Client: Which surface of FliW, a flagellar assembly factor from Chloroflexota, does this minibinder cover?

Target: MQRCDDPTVTLPAKEPSAMPNQLLERSLELTFPEGLVGYPEWSRFILEELPDGGPVAMLQSQDVEEISFLVTVPRLVCPSYAFDTPASVRQLLGLSAGQDPAALCMLVVRQDPLVITANLLGPLLYNPATGLAYQLVLSSSTYSAQHPVVPRGPGSRGD

Starting binder: MSLREVFEALLEILAEAYRRQYKDNPEAWAKQSKAVRDFLEENLPEDEADELFEEFEELWYELAQ

Structure prediction before any mutation:
Amino acid sequence: MQRCDDPTVTLPAKEPSAMPNQLLERSLELTFPEGLVGYPEWSRFILEELPDGGPVAMLQSQDVEEISFLVTVPRLVCPSYAFDTPASVRQLLGLSAGQDPAALCMLVVRQDPLVITANLLGPLLYNPATGLAYQLVLSSSTYSAQHPVVPRGPGSRGD
Amino acid sequence: MSLREVFEALLEILAEAYRRQYKDNPEAWAKQSKAVRDFLEENLPEDEADELFEEFEELWYELAQ
């Protein structure tokens, strides 16, 4: 068997540069007080780009420099995506009444063959004003953690 | 924003990542470049796949300079 350089593309780590609770033009510090699912110790991240910087961003860990994730807006890959945010999560994020959190989903790029999926089961929710974030598991839904992302043209329904 | 814009951004990111990872390995680069081409051709009309692949390939060569 030939050795391969696969299966997941990971962007290079970036140096932490943002001041706490202060937005840089192309980055936002996010704090996950409960970490990521399965990784409670990974709590500090920098979200590099979005909004207006394009539909894909990098979520760079400040706890482990080698760890980064590609993320996108869930409705861009699944237009009907919808879910309720529990009241406890709303309080954790510091959301105002009637304010919805911003939502991201992780993208996974696998190689050989090239397969791109989105984790719609575990969206990342955040409040841009507070920098607080939370990974919510939609355990009562039918959303997939490996939702296929394929480049189809503008669709049969207004996407 | 649209799904097409998501893929354009992903291709740009992949080109940069692949260049960094494969800059001294032309066989691996050729393999991954073909995988991107196959993916686009399987999912898009030929004209659109060709256009996106040319943009991907051009970015790759620019970054390799």

Consultant: It covers a largely hydrophobic patch, including target V56, L70, L76, L107 and I116, bordered by loops around P55, D112 and P151. Every structure and outcome here is computed, and none rests on a binding measurement.

Client: What does the first trial, A28V/K31R/Q32M/N43Q, do to the binder?

Consultant: In helix 2, A28 has no steady contact, K31 forms a salt bridge with target D112, Q32 hydrogen-bonds to Q111, and N43 rests on V150 and P151. The variant ranks worse than the start and has no reliable pose. Disturbing those polar contacts may contribute.

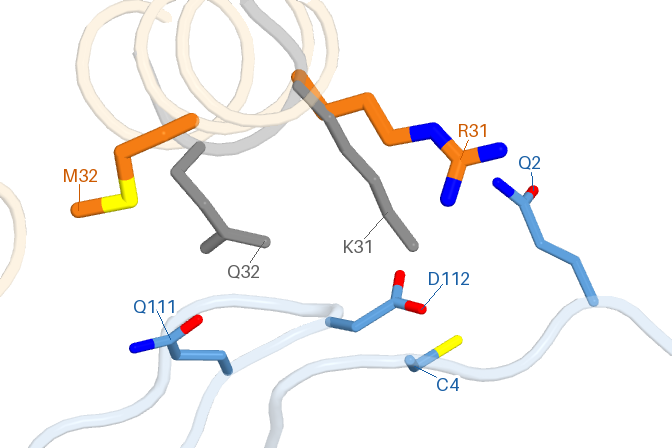
K31R/Q32M overlaid on the earlier pose near target Q111 and D112, with old side chains gray, new ones orange and target residues blue. In every panel, a dashed line is a polar contact in that particular model; only those that persist from model to model count as bonds in the text.

Client: And M1L/S2M/R4A/L44K?

Consultant: Binder M1 lies against target P55 and L76, S2 grazes L76, R4 grazes G153, and L44 meets P151 and R152. Predicted affinity decreases, and the placement is uncertain. Lysine may be unwelcome beside the positive R152.

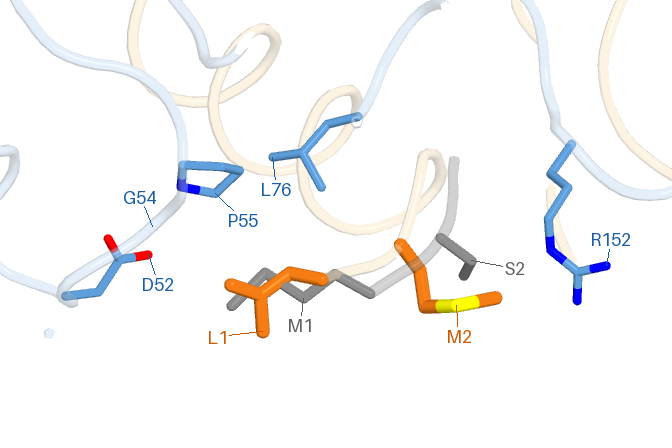
M1L/S2M near target P55 and L76.

Client: What about V6I alone?

Consultant: Binder V6, in helix 1, sits against target P55 and L76. The mutation is predicted to be harmful. No dependable pose emerges, but the extra methylene may not fit.

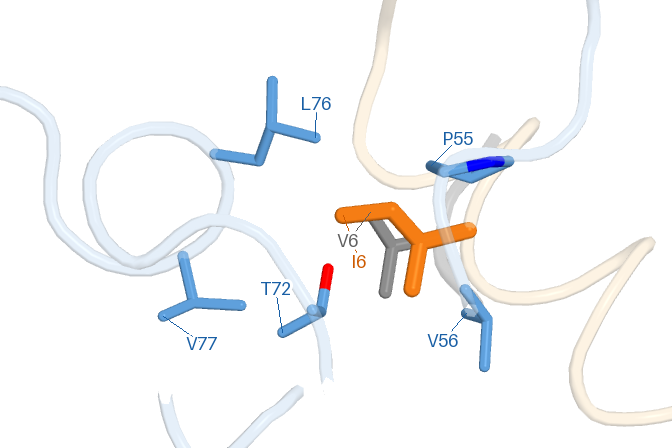
V6I near target P55, V56 and L76.

Client: How does M1P/I13Y/E16R fare?

Consultant: Binder M1 covers target P55 and L76, I13 touches V56 and L70, and E16 has no steady partner. Predicted affinity rises sharply, making this the running best. P1 keeps methionine's contacts, Y13 spans target L50, M58 and L70, and R16 reaches P51. The ring plausibly fills more hydrophobic surface, while arginine suits the nearby acidic D52, but the three mutations share the credit.

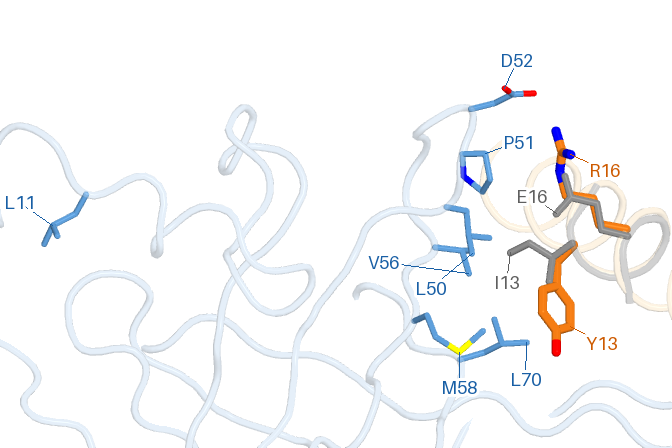
I13Y/E16R with target L50, P51, D52, M58 and L70.

Client: Building on that, L3K/V6I/E12R/A28I?

Consultant: Binder L3 touches target V77, V6 touches P55 and L76, E12 sits against the like-charged D52, and A28 is free. This ranks worse. R12 gains a salt bridge with D52, I6 keeps its partners and I28 stays free, but K3 leaves V77 for P151. Losing that hydrophobic contact, or enlarging position 6, may outweigh the bridge.

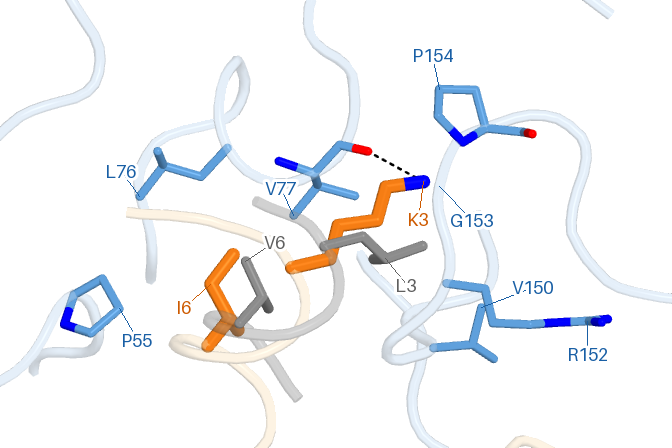
L3K/V6I near target P55, L76 and V77.

Client: What happens with S2W/Y18M/Q32A/N43Q?

Consultant: Binder Y18 hydrogen-bonds to target Q111, and N43 contacts V150 and P151. S2 only brushes L76, as Q32 does Q111 and D112. Predicted affinity falls steeply, with no trustworthy pose. Methionine cannot replace tyrosine's hydroxyl, which is one possible cause.

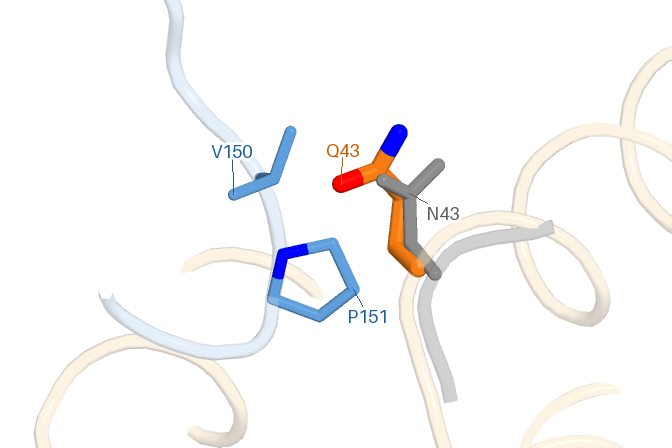
N43Q overlaid on the earlier pose beside target V150 and P151.

Client: And P1L/L10W/L14I/N43M?

Consultant: Binder L10 nestles among target V56, L107 and I116. P1 meets P55 and L76, L14 meets L114, and N43 meets V150 and P151. The set is predicted to be very harmful, and docking is unresolved. Tryptophan may be too large for that central site.

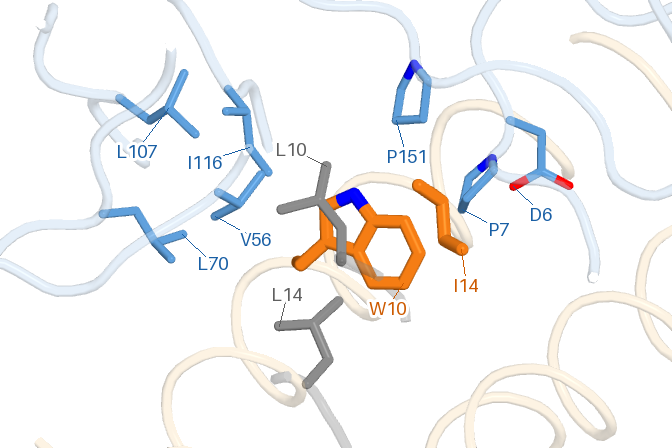
L10W/L14I near target V56, L107 and I116.

Client: What of E5K/Y13F/R16E/E48V?

Consultant: Binder E5 touches target P55, Y13 covers L50, M58 and L70, R16 touches P51, and E48 in helix 3 has no partner. It ranks far worse, without a convincing pose. Glutamate at 16 could repel target D52, though no mutation is isolated.

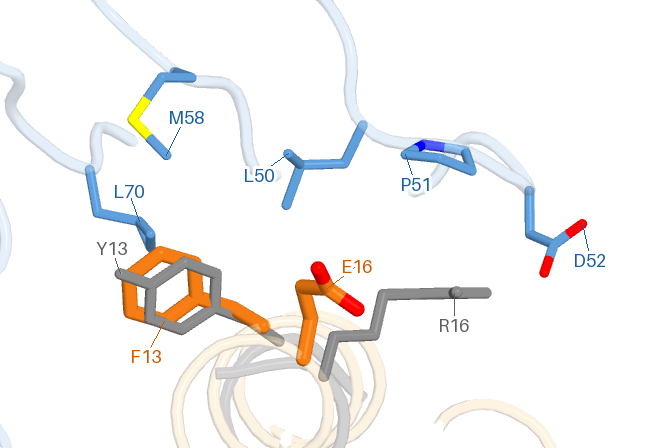
Y13F/R16E near target L50, P51, D52 and M58.

Client: Y18L by itself?

Consultant: Binder Y18 both leans on and hydrogen-bonds to target Q111. Predicted affinity decreases. Leucine hardly reaches Q111, and binder R16 loses P51. Tyrosine's length and hydroxyl both seem useful at this polar edge.

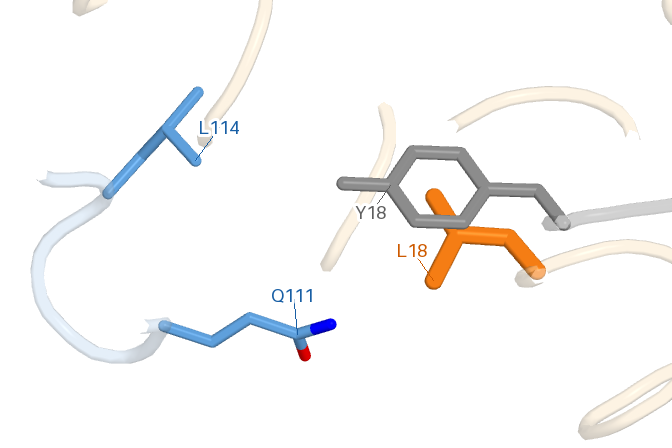
Y18L near target Q111 and L114.

Client: How about E5K/L14A/V36S/F39I?

Consultant: Binder E5 contacts target P55, L14 contacts L114, V36 skims L114, and F39 spreads over L114, I116, V150 and P151. Predicted affinity falls a long way, and the pose is undetermined. Three smaller side chains probably leave too little hydrophobic cover around L114.

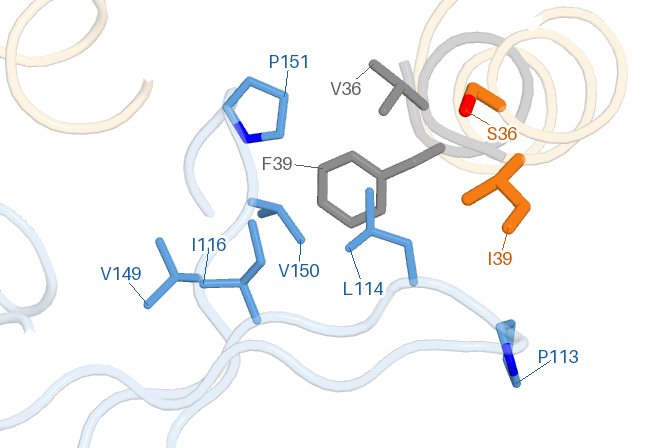
F39I/V36S overlaid on the earlier pose near target L114, I116 and P151.

Client: And E12R on its own?

Consultant: Binder E12 presses against target D52, acid beside acid. Predicted affinity increases, so R12 joins the running best. It rests on D52 and hydrogen-bonds to the backbone of G53, although binder L44 loses R152. Relieving repulsion and adding a donor likely both help, suggesting that its companions caused the earlier loss.

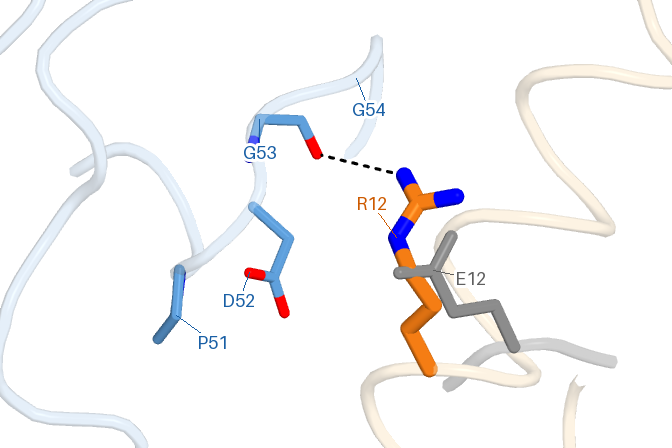
E12R with target D52 and G53.

Client: What does V6I do in this background?

Consultant: Binder V6 still sits on target P55 and L76. The variant ranks far worse. Isoleucine additionally touches V56 and T72, and binder L44 regains R152, but V36 loses L114. More contact need not mean better fit: the larger residue may wedge the helices out of place.

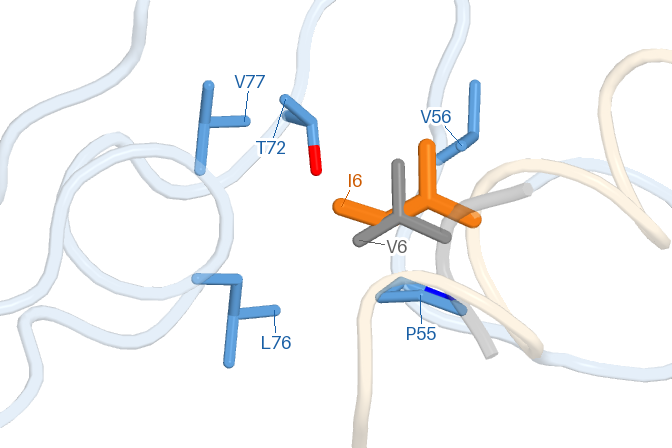
V6I among target P55, V56, T72 and L76.

Client: What about F7V/K31D/A35Q/E42Y?

Consultant: Binder F7 lies on target I116 and P151, K31 pairs with D112, A35 grazes L114, and E42 has no steady contact. Together they are predicted to be helpful and become the running best. The pose shifts. Q35 hydrogen-bonds to D112 and the backbones of D112 and L114, while Y42 bonds to R152 and, through its backbone, to S156 and G158. These bonds may outweigh V7 only brushing V150 and D31 facing the like-charged D112, but individual effects are unknown.

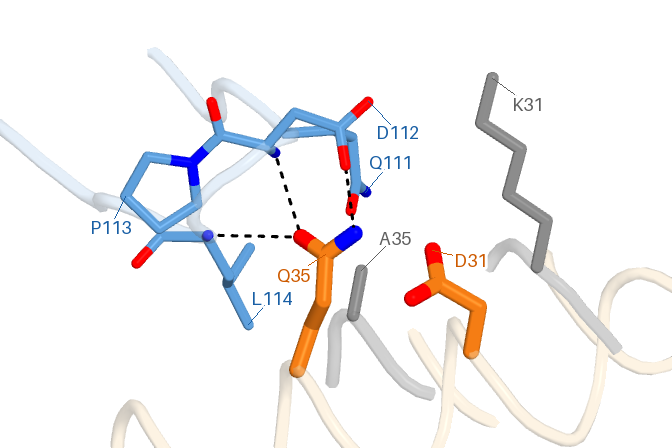
A35Q/K31D with target D112 and L114.

Client: From there, S2N/Y13H/R16I/Q35D?

Consultant: Binder S2 brushes target L76, Y13 covers L50, M58 and L70, R16 touches P51 and pairs with D52, and Q35 bonds to D112 and L114. Predicted affinity decreases greatly. In a shifted pose, N2 still brushes L76, H13 loses M58, and I16 has no steady partner. D35 keeps the backbone bonds but brings negative charge to D112. Poorer charge matching at both loops is a likely cause.

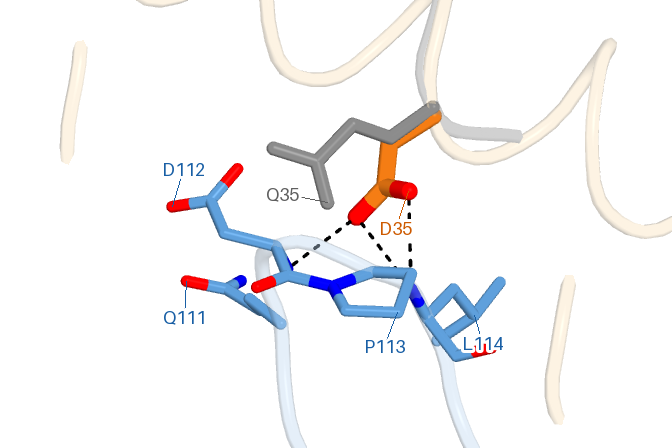
Q35D near target D112 and L114, with the old binder overlaid on the new pose.

Client: And A9F/D31N/F39H/N43D?

Consultant: Binder A9 touches target V56, D31 neighbors D112, F39 covers L114, I116 and V150, and N43 touches V150 and bonds backbone to backbone with G153. This ranks far worse, with no credible pose. Phenylalanine may crowd position 9, and histidine may be too polar at 39.

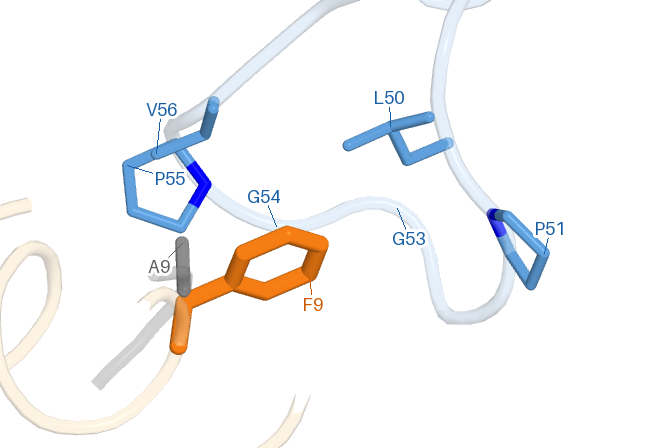
A9F near target P55 and V56.

Client: What comes of L3P/V6I/A64T?

Consultant: Binder L3 contacts target V77 and V149, V6 contacts P55 and L76, and A64 is free. The combination is predicted to be strongly harmful. P3 trades both partners for P151, I6 keeps its own, and T64 stays free. Proline gives up leucine's reach, probably compounding the cost of isoleucine.

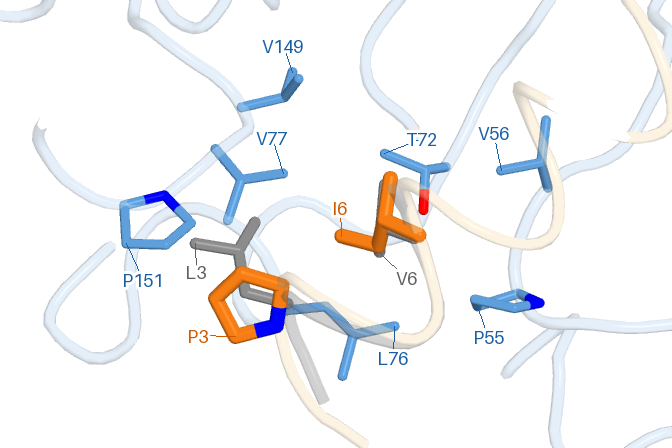
V6I/L3P near target L76, V77, V149 and P151.

Client: And V6I/Y18H/F39Y?

Consultant: Binder V6 meets target P55 and L76, Y18 bonds to Q111, and F39 covers L114, I116 and V150. Predicted affinity falls markedly. I6 adds V56 and T72, H18 loses Q111, and Y39 swaps V150 for P151 while bonding to the backbone of V149. Changes at 6 and 18 each hurt alone, so Y39 need not be responsible.

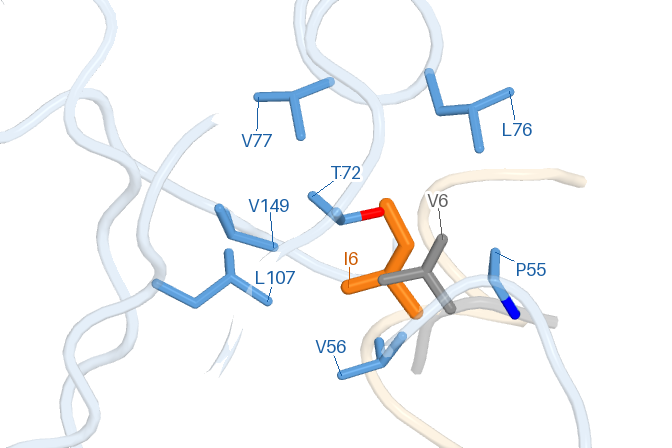
V6I with target P55, V56, T72 and L76.

Client: How does L3P/Y13L/F39Y/Y42E do?

Consultant: Binder L3 touches target V77 and V149, Y13 covers L50, M58 and L70, F39 covers L114, I116 and V150, and Y42 holds R152, S156 and G158. It ranks far worse. The pose shifts, P3 moves to L76 and G153, L13 keeps only L50, and E42 has no steady contact. Y39 again bonds to V149, apparently too little to replace two tyrosines.

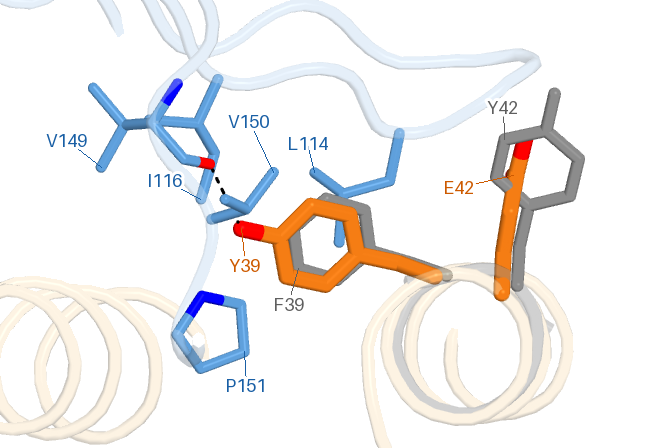
F39Y/Y42E near target L114, I116 and V149, with the old binder overlaid on the new pose.

Client: Which design is best overall?

Consultant: The one combining M1P/I13Y/E16R, E12R and F7V/K31D/A35Q/E42Y. It ranks far better than the start, and its predicted interface is confident.

Final binder: PSLREVVEALLRYLARAYRRQYKDNPEAWADQSKQVRDFLEYNLPEDEADELFEEFEELWYELAQ

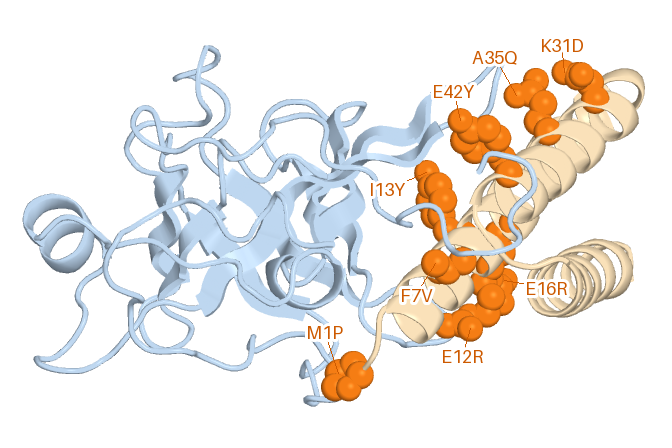
The final complex, with the target pale blue, the binder pale orange and side chains differing from the start as orange spheres.

Client: So what does this target want?

Consultant: The predictions favor hydrophobic binder residues at the center: L3 on target V77 and V149, V6 on P55 and L76, L10 on V56, L107 and I116, L14 on L114, and aromatic Y13 and F39 on the flanking patches. Around the rim, they favor arginines at 12 and 16 beside target D52, Y18 bonding to Q111, Q35 at the D112 loop, and Y42 at R152.

The clearest things to avoid, each tested alone, are isoleucine at 6, glutamate at 12 and leucine at 18. Evidence from combined mutations is weaker, but argues against bulk at 9 or 10, lysine or proline at 3, acids at 16 or 35, and smaller side chains at 13 or 39.